Scientist: How does a nanobody grip an acetyltransferase from bacteria at a site that mixes bulky tryptophans, polar side chains, and glycines and alanines that offer little beyond backbone?

The target is: MAGNTCIKCAIGIQIGSNCSISWNVTFMDSDFHPWSINGEVKETSSPIVVGDNVWIGNNVIILKGVTIGSGSIIGAGSVVTKNVPENTLVAGNPARIIHKEVSW

The starting nanobody is: QVQLQESGGGLVQAGGSLRLSCAGSGRISDFLEVAWFRQAPGKEREFVSSIFLKYDIIVYRDSVKGRFTIARDNAANAVYLQMNSLKPEDTAVYYCAAESAKEHRSYWGQGTQVTVSS

Here is the predicted structure of the unmutated complex.
């Protein structure tokens, strides 16, 4: 069965060269509804940037404003809420750095 | 044409144990990541545990840490999920999935039912 990658894009998602994106991956560059704190309307959208040679495993969710450095591995089932450095393995919900200087 | 097959599911009482196996037609050690997911009726498929075979790095969802253990056996060409202290909320169809960096593809098994009675 073909994988279901969902792109929920309000302002932009950039993906570099030679990336491998597995099944059921969601990129969410927006919260998709406005909200406020202390009377100030908060930004609901921030672009997502994925570098070159990134591996994204099955059932990953990438949230707004995240930059994923080139060469990195995003483990299956991860929810990525923060930037990922280059050549780094992250995993978990929320994703955390597990191993550096990885390749694939 | 890699095929993955899960086995080891069944019916067990709360507090019991089961060991699931994920075996494939290709060499399991060639995968980047082998992961277990589960899906209960009416719920979304959720991550359970995985192993990154190049680095021997293991990840668990928080709710199964200390109860479930993932391991590989290269001689048997398999990845196992040992599930101890099972709870009714662990009831689901369990799937293994493998990521091949060489082929740039994912493979999924057909699933095995685990039912934990109270």
């Amino acid at each position: 069965m073909a994988g279901n990658t969902c792109i929920k894009c309000a302002i932009g998602i950039q993906i570099g060269s030679n990336c491998s994106i597995s099944w059921n991956v969601t990129f969410m560059d927006s919260d998709f509804h406005p909200w406020s704190i202390n009377g100030e309307v908060k930004e609901t959208s921030s672009p997502i940037v994925v570098g070159d040679n990134v591996w994204i495993g099955n059932n990953v969710i990438i949230l707004k404003g995240v930059t994923i450095g080139s060469g990195s591995i995003i483990g299956a089932g991860s929810v990525v809420t923060k930037n990922v450095p280059e050549n780094t393995l992250v995993a978990g919900n929320p994703a955390r750095i597990i191993h550096k200087e990885v390749s694939w | 044409q890699v095929q993955l097959q899960e086995s080891g599911g069944g019916l067990v009482q709360a507090g019991g144990s089961l060991r699931l196996s994920c075996a494939g037609s290709g060499r399991i050690s060639d995968f980047l990541e082998v992961a277990w997911f589960r899906q209960a009726p009416g719920k979304e498929r959720e991550f359970v545990s995985s192993i990154f075979l190049k680095y021997d790095i293991i990840v668990y969802r928080d709710s199964v840490k200390g109860r479930f253990t993932i391991a590989r056996d290269n001689a048997a060409n398999a990845v196992y999920l040992q599930m101890n202290s099972l709870k009714p909320e662990d009831t689901a169809v369990y799937y293994c999935a493998a990521e091949s960096a060489k082929e740039h593809r994912s493979y999924w098994g057909q699933g095995t039912q685990v039912t934990v009675s109270s």

Colleague: It has to cover nonpolar surface while giving buried polar groups hydrogen-bond partners. Every structure and binding effect here is a computer prediction, with nothing measured. Numbering runs sequentially along each chain rather than by an antibody scheme, and swaps are always in the binder.

Scientist: What happens in round one, with Leu32 to Val in CDR1 and Lys54 to His in CDR2?

Colleague: The modelled interaction gets much weaker, so the starting design remains the incumbent, our best so far. Leu32 lies against target Trp55, Ile73 and Trp104, whereas the shorter valine reaches only Trp55. His54 loses lysine's hydrogen bond to target Ser103. Either loss could matter.

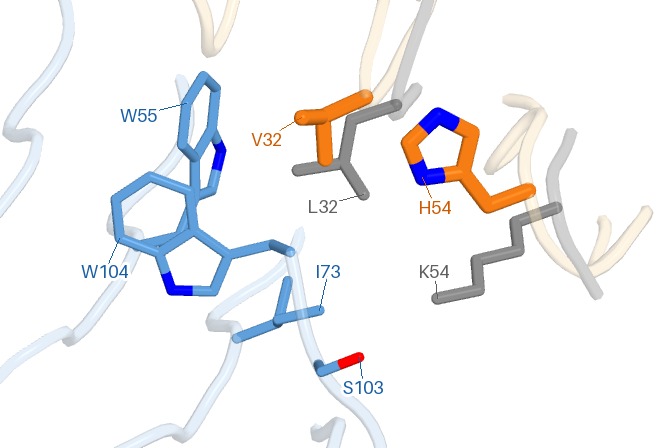
Leu32 to Val and Lys54 to His near target Trp55, Ile73, Ser103 and Trp104, with old side chains gray, new ones orange and target residues blue. The close-ups each come from a single predicted structure, whose polar contacts are dashed; some don't hold up in repeat predictions, and the text doesn't count them.

Scientist: And Glu33 to Met in CDR1, with Ser106 to Thr in CDR3?

Colleague: That pair greatly weakens the predicted interaction. Glu33 covers target Gly75 and Ala76 and hydrogen-bonds to the latter's backbone, while Ser106 bonds to target Asn58. The variant cannot be placed reliably, but methionine plausibly fails to replace the backbone bond.

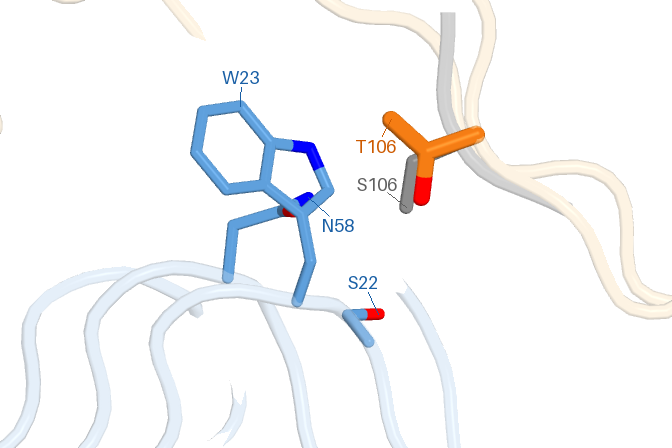
Ser106 to Thr beside target Ser22, Trp23 and Asn58.

Scientist: What about Glu33 to Pro, with Phe52 to Arg in CDR2?

Colleague: The modelled interaction is far weaker, and the binder's position uncertain. Proline lacks glutamate's bonding group, and arginine puts a charge where Phe52 meets target Gly75 and Leu89. Both look chemically unsuitable.

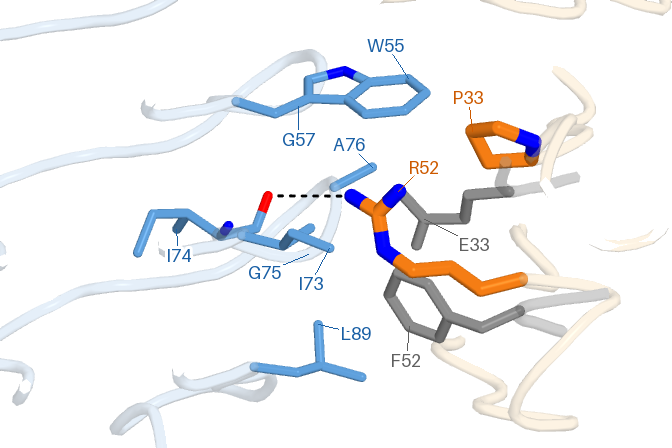
Glu33 to Pro and Phe52 to Arg near target Gly75, Ala76 and Leu89.

Scientist: How do Ile57 to Ala in CDR2 and His104 to Arg in CDR3 fare?

Colleague: The modelled interaction gets stronger, and both swaps enter the incumbent. Arg104 keeps histidine's contact with target Trp104 and adds a hydrogen bond to the backbone of target Asn18. Ala57 gives up most of isoleucine's contact with target Leu89, Ile98 and His99, and binder Glu99 loses its bonds to target Ser22 and the Asn58 backbone. Arginine's reach may outweigh these losses, though neither swap is tested alone.

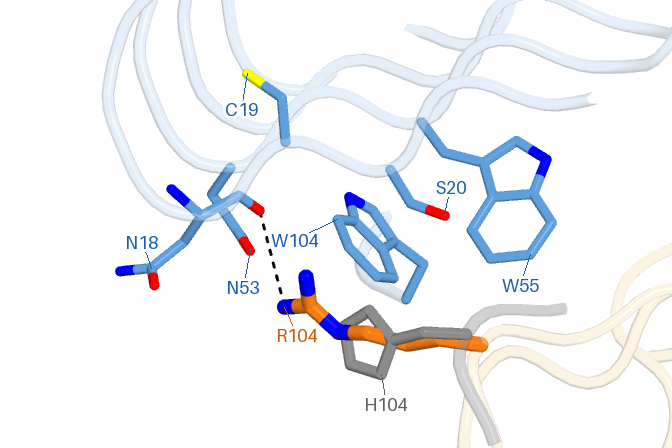
His104 to Arg near target Asn18, Ser20 and Trp104.

Scientist: From there, what do Phe52 to Tyr and Ser106 to Thr do?

Colleague: They make the predicted interaction weaker. Tyr52 keeps the ring's contacts, adds target Ala91 and bonds to the target's Ala76 backbone. Thr106 bonds to target Asn58, which serine now only grazes. Binder Glu33 loses contact with target Gly75, but the contacts don't clearly explain the decline.

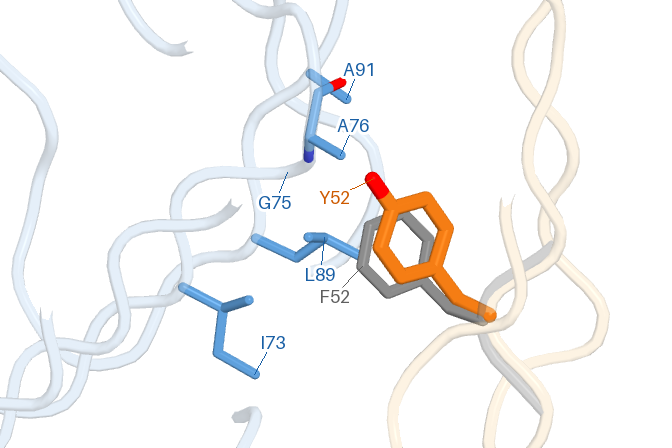
Phe52 to Tyr among target Gly75, Ala76, Leu89 and Ala91.

Scientist: Suppose we take Tyr55 to Phe in CDR2 and Glu99 to Arg in CDR3?

Colleague: The computed interaction weakens sharply. Without its hydroxyl, binder residue 55 cannot bond to the target's Ser103 backbone. Arg99 stays against target Trp55 but trades a bond to target Asn58 for one to the Ile74 backbone. Binder Leu32, Lys54 and Val59 also lose contacts, suggesting a wider disturbance.

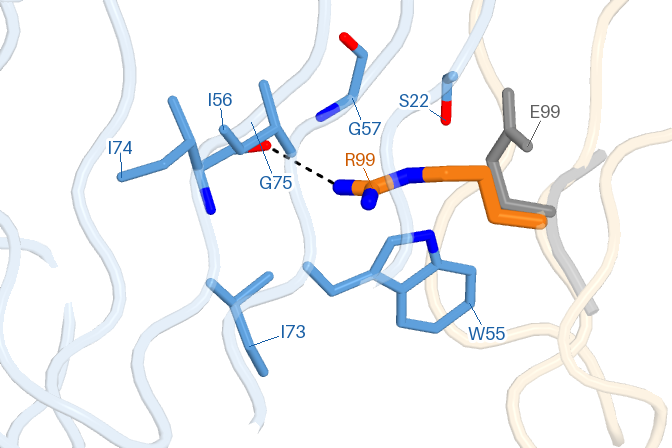
Glu99 to Arg near target Trp55, Gly57 and Ile74.

Scientist: What follows from Phe52 to Asp, with Ser100 to Tyr in CDR3?

Colleague: A much weaker modelled interaction, with no dependable placement. Burying aspartate against target Gly75 and Leu89 is probably costly. Ser100 only brushes target Trp55, and tyrosine's effect there is unclear.

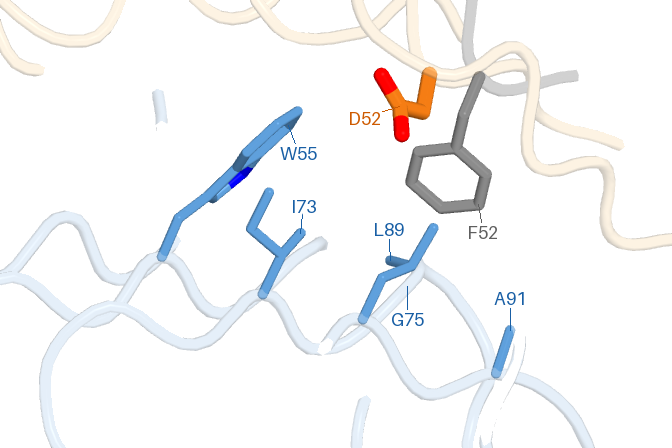
Phe52 to Asp near target Gly75, Leu89 and Ala91.

Scientist: And the round with Ser100 to Leu and Arg104 to Asp?

Colleague: The predicted interaction gets weaker. Leu100, like serine, scarcely meets target Trp55. Asp104 bonds to target Ser20 but gives up Asn18 and Trp104, and binder Trp108 leaves target Asn58. New hydrogen bonds from binder Lys54 and Glu99 apparently don't compensate.

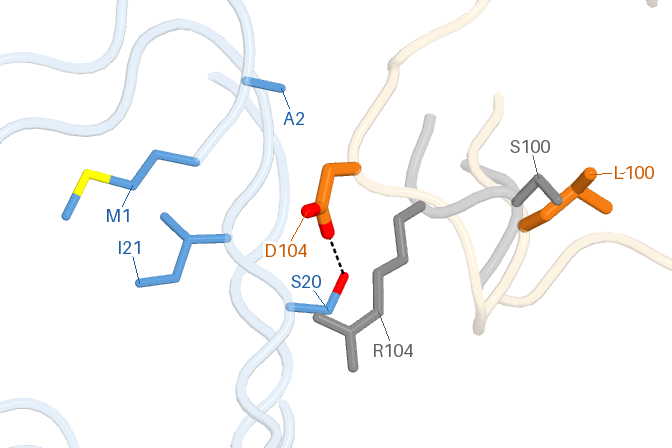
Ser100 to Leu and Arg104 to Asp near target Met1, Ala2, Ser20 and Ile21, with the old binder superimposed on the new pose.

Scientist: What of Tyr55 to Asn with Arg104 to Phe?

Colleague: In the model, the interaction becomes far weaker and no trustworthy arrangement emerges. The swaps remove the ring lying against target His99 and Val102 and the group bonding to target Asn18, so either could be responsible.

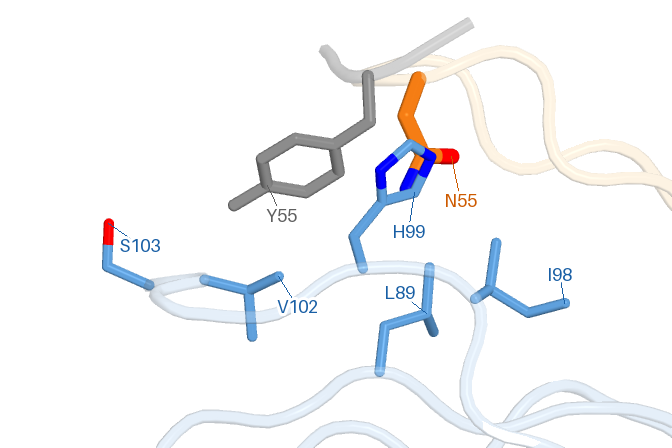
Tyr55 to Asn beside target His99, Val102 and Ser103.

Scientist: How about Phe52 to Arg with Val59 to Tyr, both in CDR2?

Colleague: Again the modelled interaction is much weaker, and its geometry unresolved. Arginine brings charge to a nonpolar patch, while tyrosine may be too large where Val59 meets target Ala91.

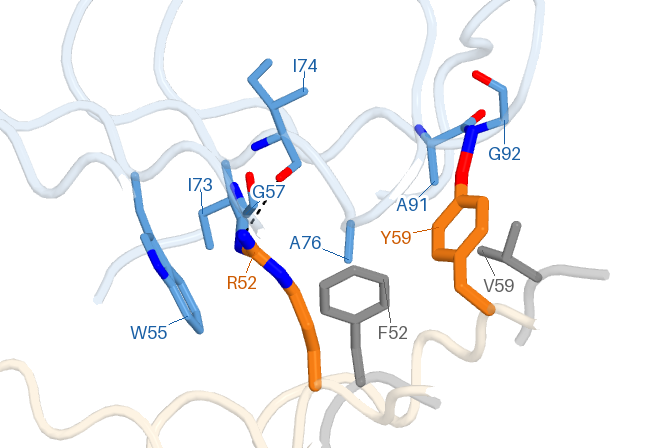
Phe52 to Arg and Val59 to Tyr near target Ile73, Ala76, Ala91 and Gly92.

Scientist: What comes of Glu99 to Ser and Ser106 to Thr?

Colleague: The predicted interaction strengthens, making this the incumbent. Ser99 still rests on target Trp55 but drops glutamate's hydrogen bond to target Asn58, which Thr106 now partners. Perhaps this satisfies the asparagine without burying a charge. Thr106 also appears in two weaker variants, so it cannot take sole credit.

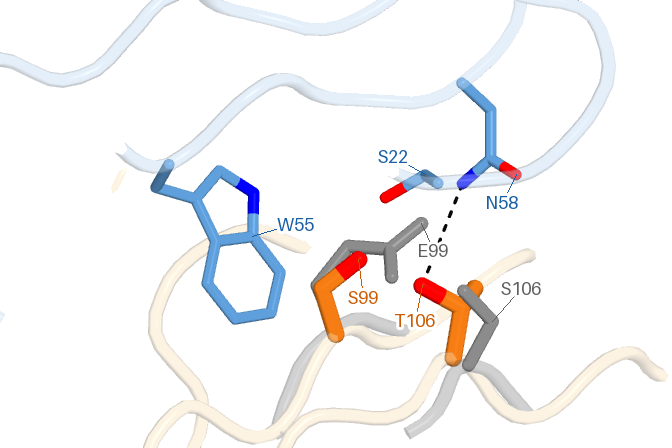
Glu99 to Ser and Ser106 to Thr beside target Ser22, Trp55 and Asn58.

Scientist: And Leu32 to Ile with Glu33 to Leu?

Colleague: These leave the computed interaction far weaker, without a reliable fit. Leu33 cannot supply a side-chain bond to target Ala76, and isoleucine's branching may suit the target's two tryptophans less well.

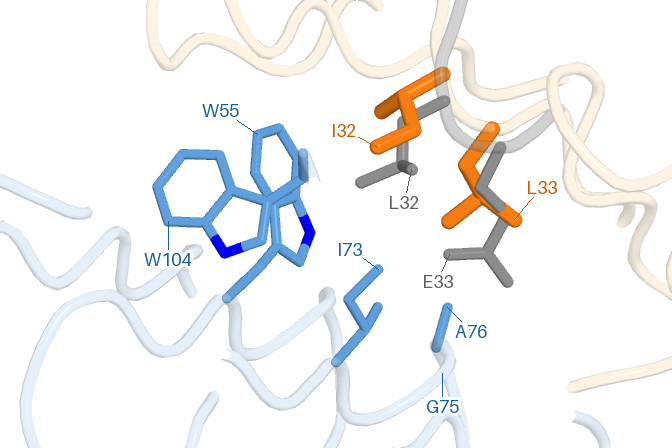
Leu32 to Ile and Glu33 to Leu near target Trp55, Ile73, Ala76 and Trp104.

Scientist: What about Leu53 to Met in CDR2 and Lys102 to Arg in CDR3?

Colleague: The modelled interaction is essentially unchanged, and the incumbent stays. Neither position makes a lasting target contact before or after, which probably explains it.

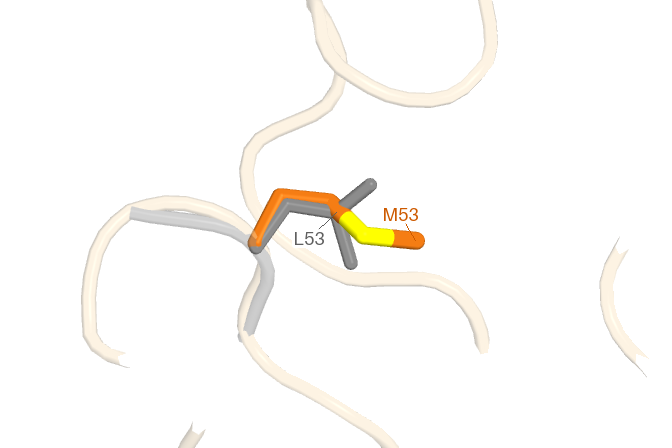
Leu53 to Met, with no target residue near enough to draw.

Scientist: How does the round with Tyr55 to His and Ser100 to Pro go?

Colleague: The predicted interaction gets much weaker. His55 keeps contact with target Val102 and the bond to Ser103, while Pro100 loses a faint touch on target Trp55. Despite some new contacts, binder Lys54 releases target Ser103 and binder Arg104 leaves target Trp104, so the cost may be indirect.

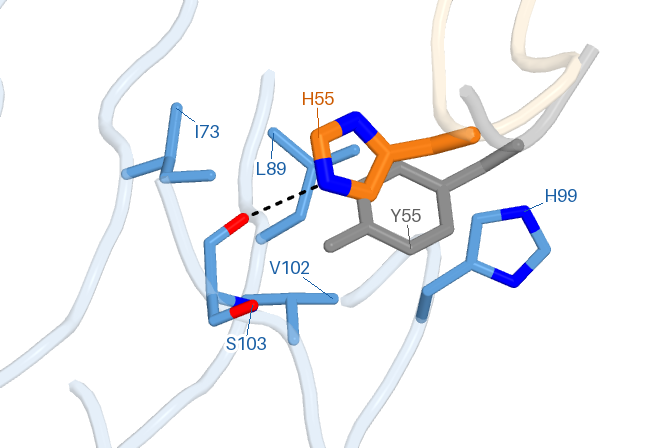
Tyr55 to His near target Leu89, His99, Val102 and Ser103.

Scientist: And Ser100 to Thr together with Thr106 to Ala?

Colleague: They weaken the modelled interaction. Residue 100 still only skims target Trp55, whereas Ala106 has no hydroxyl to bond with target Asn58. That lost bond is the likelier cause.

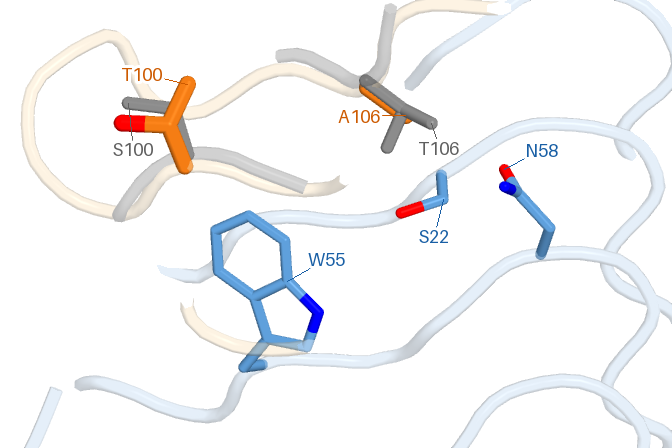
Ser100 to Thr and Thr106 to Ala beside target Ser22, Trp55 and Asn58.

Scientist: What happens with Leu32 to Tyr, plus Arg105 to Val in CDR3?

Colleague: The computed interaction becomes far weaker. Tyr32 retains target Ile73 but loses both tryptophans, suggesting that the larger ring fits poorly. Val105 loses a marginal contact with target Trp55. Added contacts from binder Tyr55 and Ala101 seem not to make up for this.

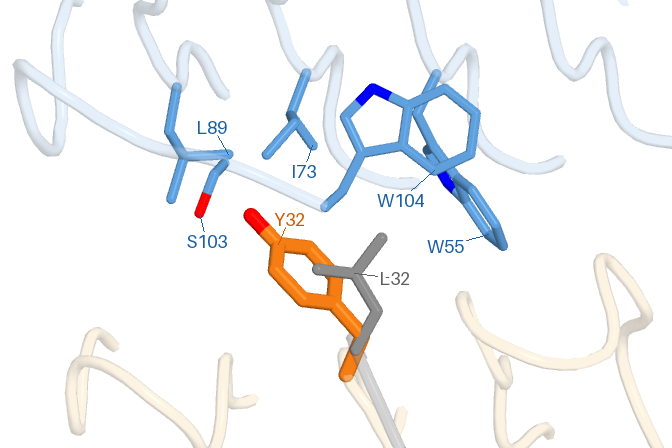
Leu32 to Tyr among target Trp55, Ile73 and Trp104.

Scientist: What do Phe52 to Ile and Tyr55 to His give?

Colleague: A far weaker predicted interaction. The incumbent's Phe52 spans target Gly75, Leu89 and Ala91, but isoleucine reaches only Leu89. His55 lacks the backbone bond to target Ser103 here. Binder Leu32 also loses target Ile73, and framework Arg45 its bond to target Asn59.

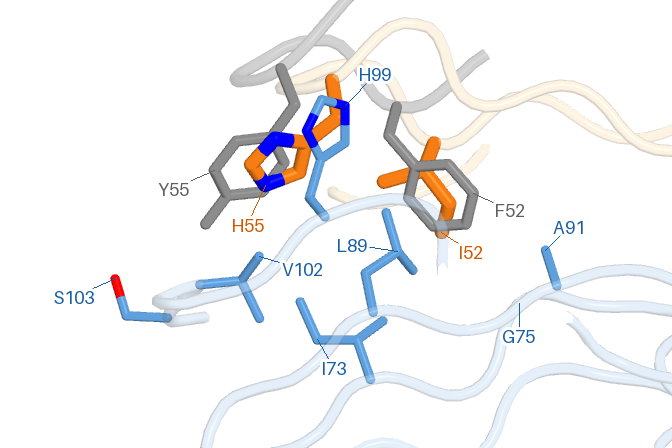
Phe52 to Ile and Tyr55 to His near target Gly75, Leu89, Ala91, His99 and Ser103.

Scientist: And Phe52 to Leu with Arg105 to Ile?

Colleague: The modelled interaction weakens greatly. Leu52 likewise reaches only target Leu89, with the same losses at binder Leu32 and Arg45, despite gains elsewhere. Ile105 loses just a glancing contact with target Trp55. I infer that position 52 needs a broad, flat ring as well as hydrophobicity.

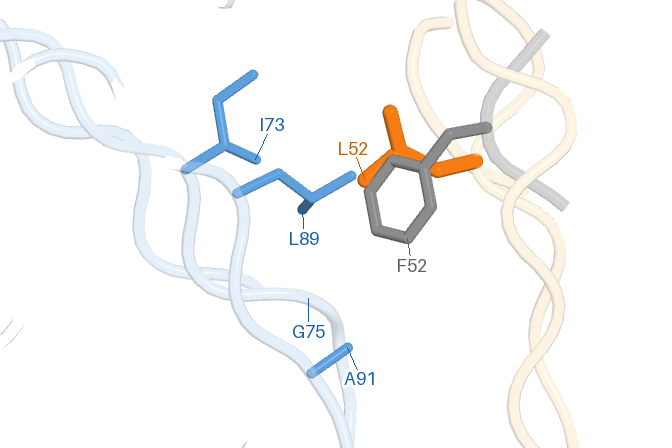
Phe52 to Leu beside target Ile73, Gly75, Leu89 and Ala91.

Scientist: Which design is best overall?

Colleague: The one carrying Ile57 to Ala, Glu99 to Ser, His104 to Arg and Ser106 to Thr. Its modelled interaction is much stronger than the starting design's, and its interface is confidently predicted.

Its sequence is: QVQLQESGGGLVQAGGSLRLSCAGSGRISDFLEVAWFRQAPGKEREFVSSIFLKYDAIVYRDSVKGRFTIARDNAANAVYLQMNSLKPEDTAVYYCAASSAKERRTYWGQGTQVTVSS

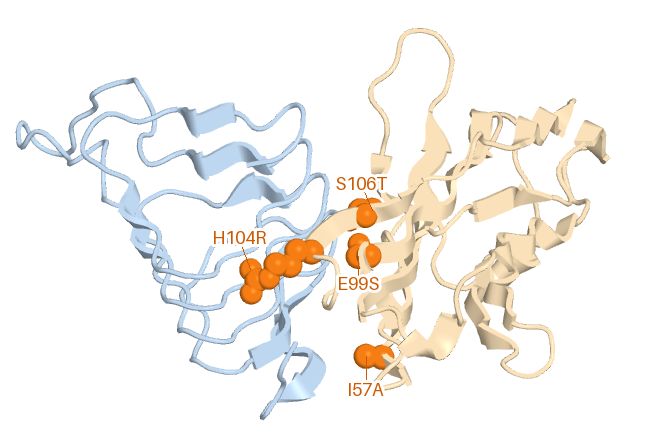
The whole final complex, with the target pale blue, the binder pale orange and side chains that differ from the start as orange spheres.

Scientist: So what does this target want from a binder?

Colleague: Since the swaps come in pairs, individual preferences are inferences. The predictions favor Leu32 against target Trp55, Ile73 and Trp104, and Phe52 across target Gly75, Leu89 and Ala91. Framework Phe37 and Phe47, never varied, cover the area around target Ala76.

They also favor side chains that both cover surface and hydrogen-bond to the target's backbone: Glu33 to Ala76, Tyr55 to Ser103 and Arg104 to Asn18. Lys54 adds a bond to target Ser103, and a small Ser99 goes well with Thr106 bonding to target Asn58. Binder positions 53 and 102 tolerate conservative swaps, and 57 can be small.

In the binder, the predictions argue against charge or loss of the ring at 52, reshaping Leu32, and removing the hydrogen-bonding groups at 33, 55, 104 or 106.